Engineer: A binder here has to cover greasy helix and strand surfaces while satisfying the polar groups among them. The target is a Bug family tripartite tricarboxylate transporter substrate binding protein from Pseudomonadota.

Target sequence: MTQTPNTLRRALTMAALAVLGLGTTLASHAQAWPTKPIRIVVGFAPGGTTDVLARLMAQNLTDTLGQTVVIDNKPGASGNIAAAEVARAAPDGYTFLIAPTSVETA

Starting minibinder, 78 residues: SREALKREGIREFAREQVSMAKEAIRRANRGEGPGGIRYTPEEAEKLIKAVRKAAQKSFSQLFDIEMAKLDALLKNHQ

Folding the sequences together gives this model.
């Protein structure tokens, strides 16, 4: 139990690792996600006000995330077709489901 | 007023989208999410911020589009 004599040395070590970790984390985070286009699957048809909103969302997410975000309309079965499409997608973090339940019931 | 309706709509839409993103993150981190995604705390924060900002801007843009259509219709009937 040598906790007290090593406290300053451990604090300096943790601070040095935090600085290195920040640099490594930033590089890893930028490289890890998102590094390629993102697909958003939506459960409503192209056209109409809801589709315009989804396309504005995609554009504005692209501006913030720095990767192209595209809308993939998979209408039908109250969104179940879209959900099934996302469930079959590669598990790589680039395919998302928007579930516009409140918009769907309006 | 029209501006008050716009601001309330922006808040409501952004809240809905952030709530959905937070739930998606929770499901992913439990291993139930689409595509097998898991989020670090940093990735989750990045996603939430991006979703909030995009939702606010997107609703504001849609509101302006719809109000311009309404103004055009009313002008043609006056």
């Amino acid at each position: 139990m040598t906790q007290t004599p090593n406290t300053l040395r451990r604090a300096l070590t943790m601070a040095a690792l935090a600085v290195l970790g920040l640099g490594t984390t930033l590089a890893s985070h930028a490289q890890a996600w998102p590094t390629k286009p993102i697909r958003i699957v939506v459960g409503f048809a192209p056209g109409g006000t809801t589709d315009v909103l989804a396309r504005l969302m995609a554009q504005n997410l692209t501006d913030t995330l720095g990767q192209t975000v595209v809308i993939d309309n998979k209408p039908g079965a109250s969104g179940n077709i879209a959900a099934a499409e996302v469930a079959r997608a590669a598990p790589d973090g680039y395919t998302f489901l928007i579930a516009p339940t409140s918009v769907e019931t309006a | 007023s029209r501006e008050a309706l716009k601001r309330e709509g922006i808040r409501e839409f952004a809240r809905e989208q952030v709530s959905m993103a937070k739930e998606a993150i929770r499901r992913a981190n439990r291993g139930e999410g689409p595509g097998g995604i898991r989020y670090t705390p940093e990735e989750a924060e990045k996603l939430i911020k991006a979703v909030r900002k995009a939702a606010q801007k997107s609703f504001s843009q849609l509101f302006d589009i719809e109000m311009a259509k309404l103004d055009a219709l009313l002008k043609n009937h006056q």

Analyst: Every structure and binding outcome here is computed, not measured.

Engineer: Suppose we introduce A50F. The binder's Ala50, in helix 2, rests against target Thr64 and Leu65. What happens to binding?

Analyst: Predicted binding falls sharply, and no reliable pose emerges. The spot probably lacks room for a ring.

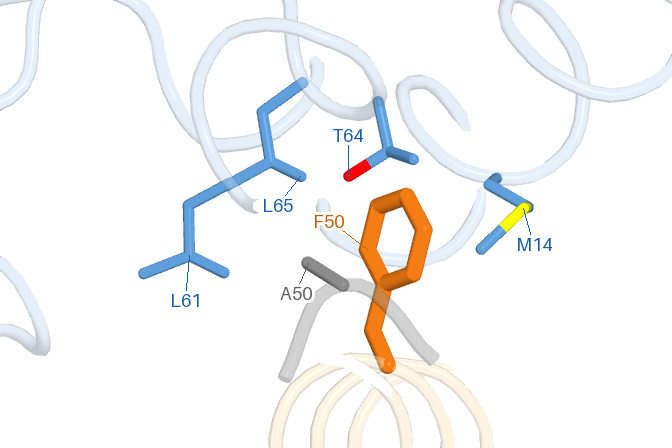
A50F near target Leu61, Thr64 and Leu65, with the old side chain gray, the new one orange and target residues blue. Each close-up shows one of several predicted models, with close polar atoms joined by dashes; the discussion ignores those that don't recur across predictions.

Engineer: Is P34L with A54M neutral? The binder's loop residue Pro34 touches target Val86, and Ala54 in helix 2 meets target Met57, Asn60 and Leu61.

Analyst: No, it's predicted to be very detrimental, leaving the pose uncertain. Methionine may crowd the target helix, though neither mutation is tested alone.

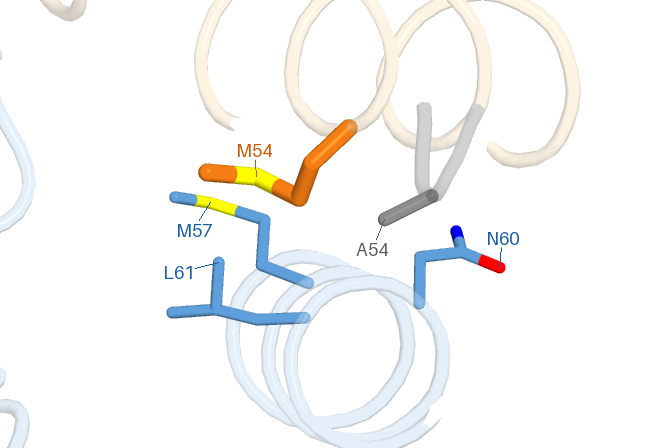
A54M near target Met57, Asn60 and Leu61.

Engineer: Would F13M with K57Y be worth keeping? Phe13 in helix 1 contacts target Leu53 and Met57, while Lys57 in helix 2 lies against target Asn60.

Analyst: No, modelled binding declines. Tyr57 still meets Asn60, but Met13 reaches only Leu53. Losing the ring's coverage may contribute.

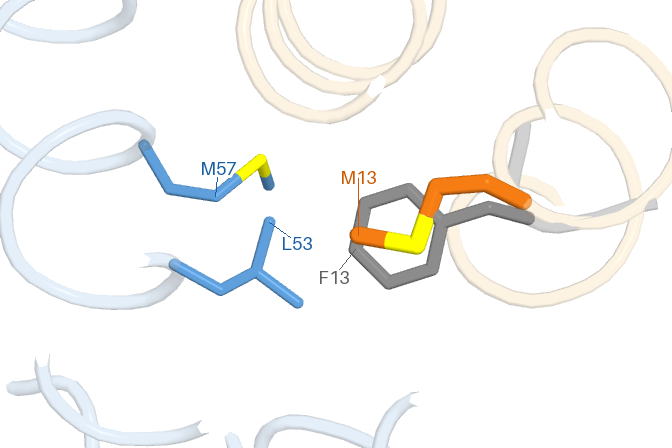
F13M near target Leu53 and Met57.

Engineer: Does P34F, replacing that proline against target Val86, improve affinity?

Analyst: No, predicted affinity is steady. Phe34 only grazes target Arg88, Ala90 and Pro91. Proline seems dispensable, which points suspicion toward A54M in the earlier pair.

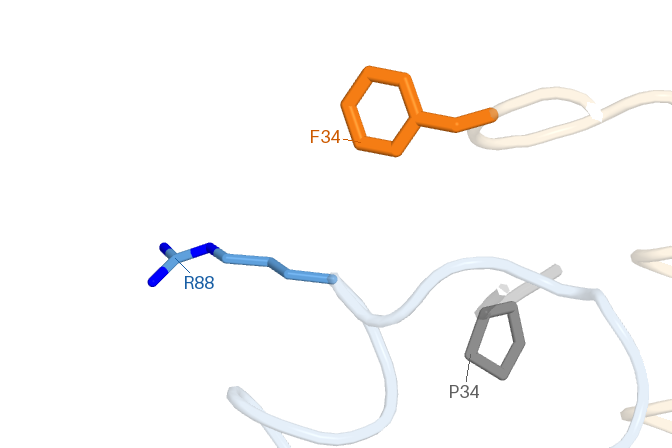
P34F near target Arg88.

Engineer: Say we make E16V in helix 1, where Glu16 has no lasting target contact. Gain, loss or no real change?

Analyst: No real change is predicted. Valine just brushes target Ala99, probably burying too little to matter.

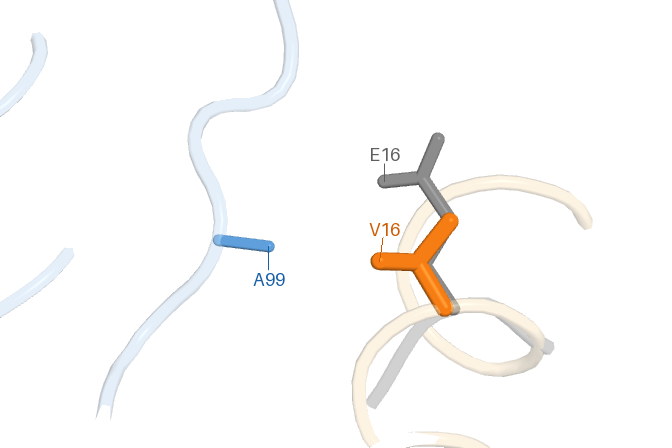
E16V near target Ala99.

Engineer: What happens with E66M? Glu66 in helix 2 only skims target Thr49.

Analyst: Computed binding drops steeply, with no trustworthy pose. So faint a contact doesn't explain that.

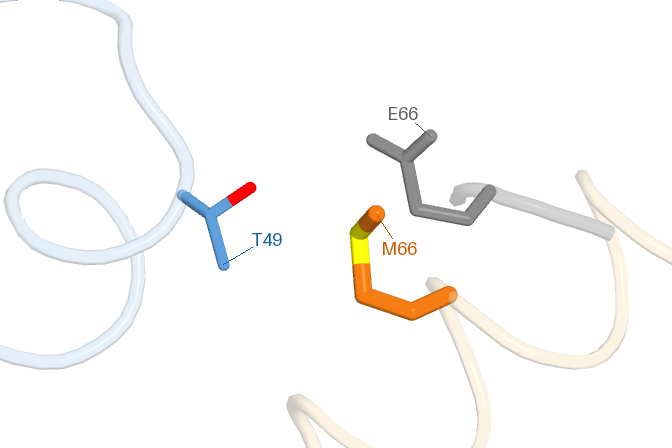
E66M near target Thr49.

Engineer: Is K46L with L62V neutral? In helix 2, Lys46 touches target Leu65, and Leu62 covers target Thr49, Val52 and Leu53.

Analyst: Yes, neutral in the prediction. Leu46 adds target Trp33, while the shorter Val62 gives up Thr49. These may offset each other, and the baseline remains the starting design.

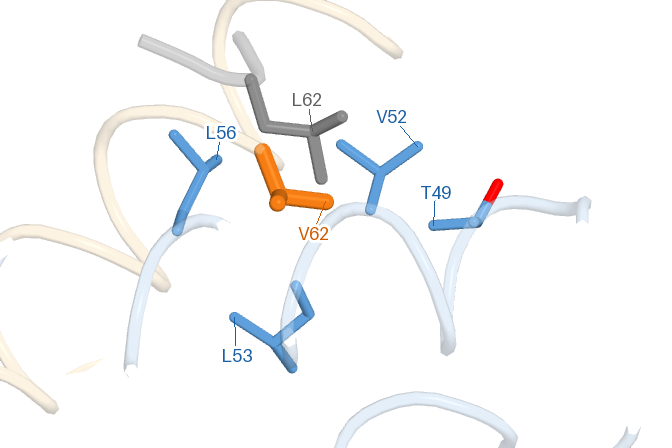
L62V near target Thr49, Val52, Leu53 and Leu56.

Engineer: Would M20A be worth adopting? Met20 in helix 1 makes glancing contact with target Ala99.

Analyst: Not especially; expected binding barely changes. Alanine has no stable contact, suggesting the methionine contributes little in this design.

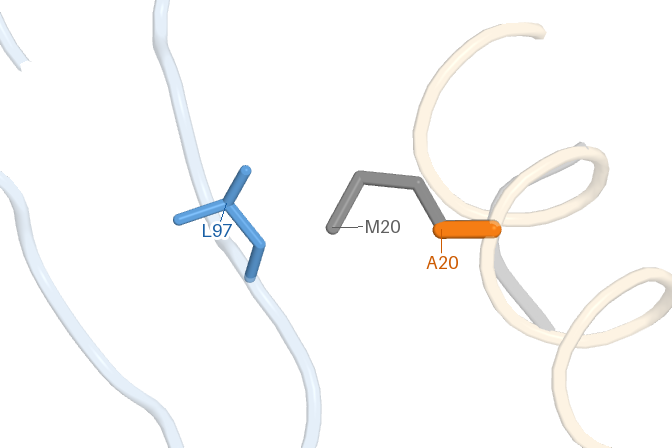
M20A near target Leu97.

Engineer: Does A55R improve affinity? Ala55 in helix 2 sits against target Met57.

Analyst: No, predicted affinity drops heavily, and the model finds no convincing pose. A long, charged side chain probably fits this close, nonpolar spot poorly.

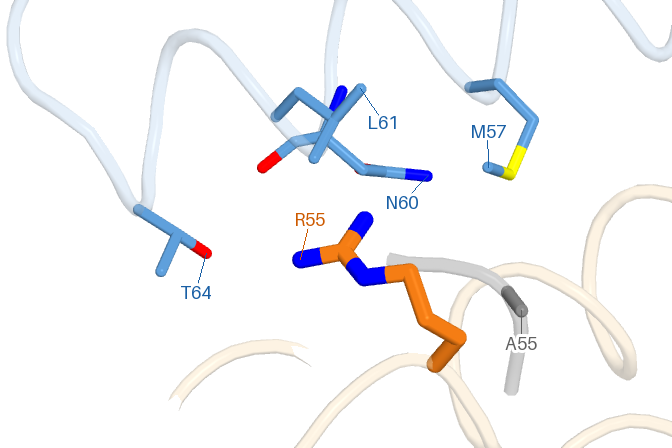
A55R near target Met57, Asn60, Leu61 and Thr64.

Engineer: Say we make V51W. Val51 in helix 2 hardly reaches target Leu61. Gain, loss or no real change?

Analyst: A predicted gain, making this the baseline. Trp51 lies against target Leu61 and Phe96, plausibly filling hydrophobic space that valine leaves open. The binder's Gln17 and Tyr39 also gain hydrogen bonds to the target backbone at Ala99 and Gly93, respectively.

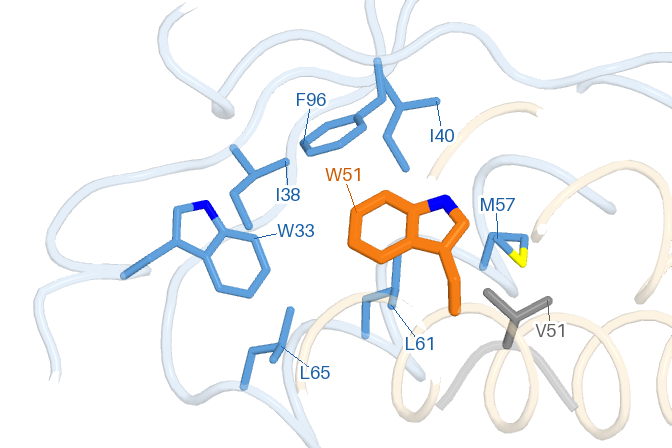
V51W among target Trp33, Met57, Leu61, Leu65 and Phe96.

Engineer: What happens with S58Y and F59L, both in helix 2? Ser58 hydrogen-bonds to target Asn60 and the backbone of Leu56 and Met57. Phe59 grazes target Leu53.

Analyst: Modelled binding decreases greatly, and the pose becomes unreliable. Tyrosine probably can't reproduce serine's close hydrogen bonds, though F59L may share the blame.

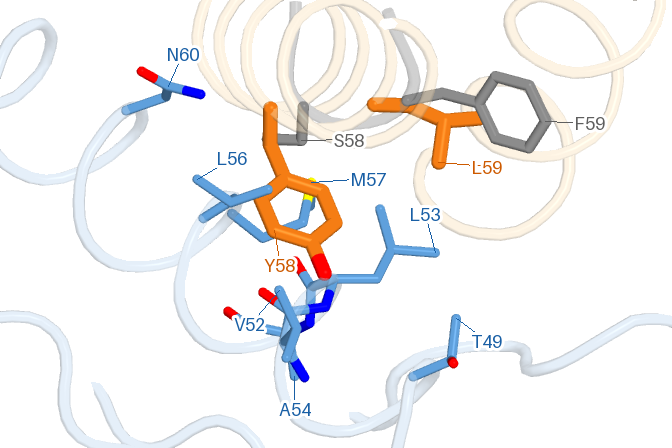
S58Y and F59L near target Leu53, Leu56, Met57 and Asn60.

Engineer: Is E32V with E43K neutral? Loop residue Glu32 brushes target Pro91. Glu43 in helix 2 rests on target Trp33 and hydrogen-bonds to the backbone there and at Ala32.

Analyst: Yes, it's predicted to be neutral. Val32 has no persistent contact, and Lys43 only skims target Ala30, Ala32 and Trp33. Those hydrogen bonds seem expendable, perhaps because water can replace them.

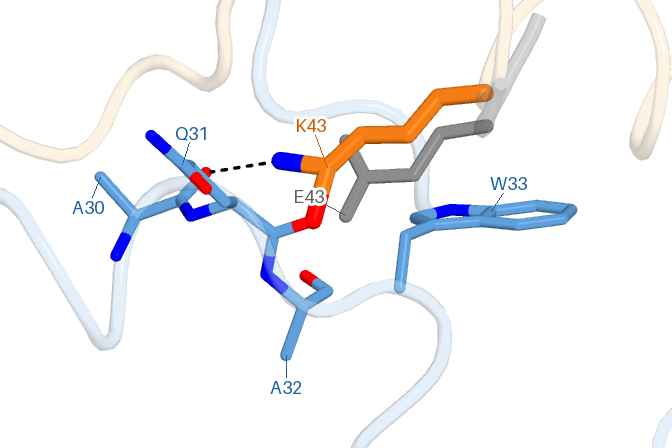
E43K near target Ala30, Gln31, Ala32 and Trp33.

Engineer: Would I37E be worth keeping? In the baseline, loop residue Ile37 only just touches target Asp92.

Analyst: Yes, predicted binding improves, and it joins V51W in the baseline. Glu37 makes no steady target contact, so contacts don't explain the gain. Glutamate may simply suit an exposed loop.

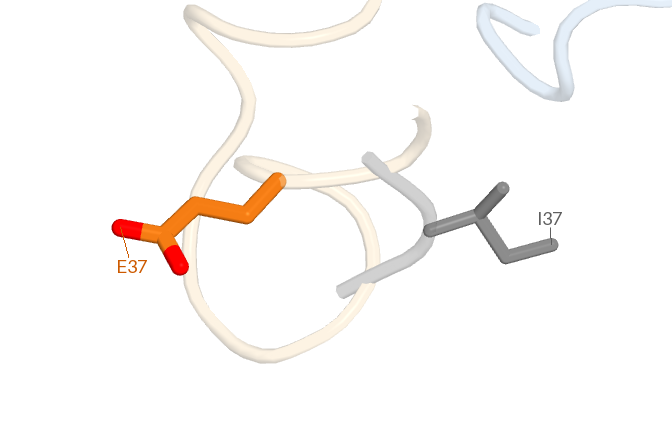
I37E, with no target residue close enough to draw.

Engineer: Does L47I with W51Y improve affinity? In helix 2, both Leu47 and Trp51 contact target Trp33 and Phe96, and Trp51 also meets Leu61.

Analyst: No, computed affinity falls a long way, and the pose shifts. Tyr51 keeps those partners and adds target Met57, but Ile47 loses Phe96. The backbone hydrogen bonds from binder Gln17 and Tyr39 also vanish. This patch seems sensitive to shape, though either mutation could be responsible.

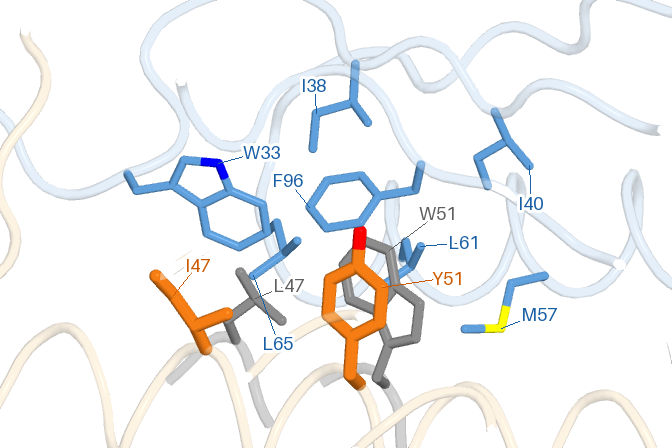
W51Y and L47I among target Trp33, Met57, Leu61 and Phe96.

Engineer: Say we combine A55F and K57D. The binder's Ala55 now grazes target Met57, and its Lys57 lies against target Asn60. Gain, loss or no real change?

Analyst: A large predicted loss. Phe55 contacts target Met57, but binder Phe13 loses it, and Asp57 scarcely reaches Asn60. Taken with A55R, this suggests bulk at 55 is disruptive, though the shorter, acidic Asp57 may also hurt.

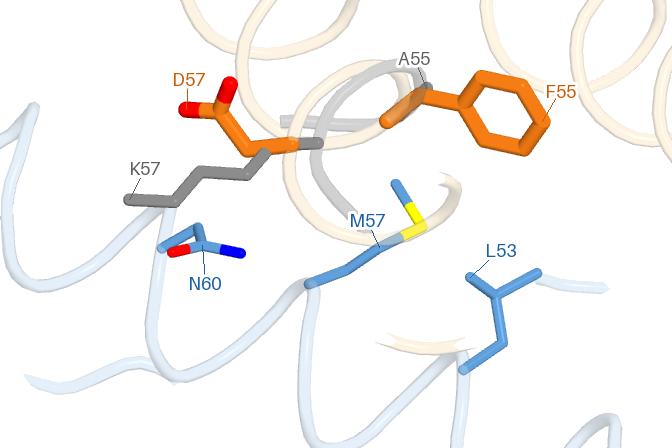
A55F and K57D near target Leu53, Met57 and Asn60.

Engineer: What happens with Y39F and K46Y? Loop residue Tyr39 touches target Trp33 and Gly93, hydrogen-bonding to the Gly93 backbone. Lys46 touches target Leu65 and hydrogen-bonds to the Trp33 backbone.

Analyst: Predicted binding increases, and both enter the baseline. The two hydrogen bonds go, but Phe39 keeps Trp33 and Gly93, while Tyr46 lies against Trp33 and Leu65. Aromatic packing around Trp33 may outweigh the loss, though neither mutation can take sole credit.

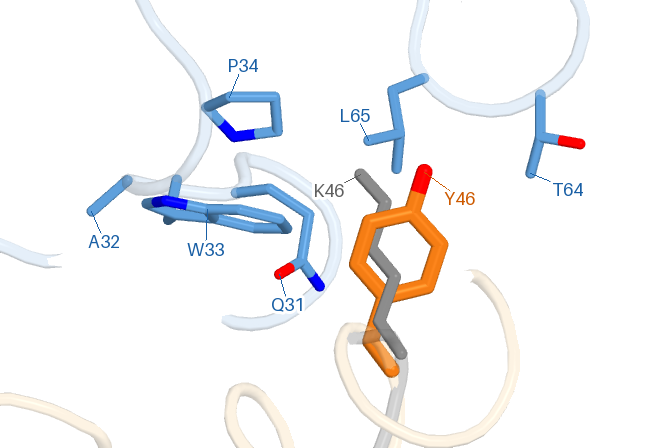
K46Y near target Trp33, Pro34, Thr64 and Leu65.

Engineer: Which design is best overall?

Analyst: That one, carrying I37E, Y39F, K46Y and V51W. Its predicted binding is far better than the starting design's, and its modelled interface is confident.

Final sequence: SREALKREGIREFAREQVSMAKEAIRRANRGEGPGGERFTPEEAEYLIKAWRKAAQKSFSQLFDIEMAKLDALLKNHQ

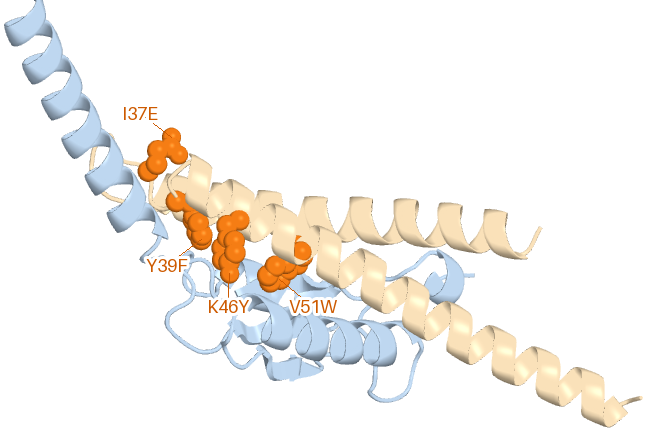
The final complex, with the target pale blue, the binder pale orange and side chains that differ from the start as orange spheres.

Engineer: So what does this target want from a binder?

Analyst: The predictions favor large hydrophobic side chains around target Trp33, Leu61, Leu65 and Phe96, supplied by the binder's Trp51, Leu47, Phe39 and Tyr46. Against the target helix from Leu56 to Leu65, they favor small residues: binder Ala50, Ala54, Ala55 and the hydrogen-bonding Ser58. Binder Phe13 and Leu62 cover target Leu53, Lys57 and Gln61 meet target Asn60, and Gln17 and Arg27 hydrogen-bond to the target backbone.

They also favor glutamates at binder positions 37 and 66, for reasons the contacts leave open. Avoid bulk at 50, 54, 55 and 58, and be wary of reshaping 47 and 51, remembering that the evidence against changes at 47, 54 and 58, and against tyrosine at 51, comes only from paired mutations.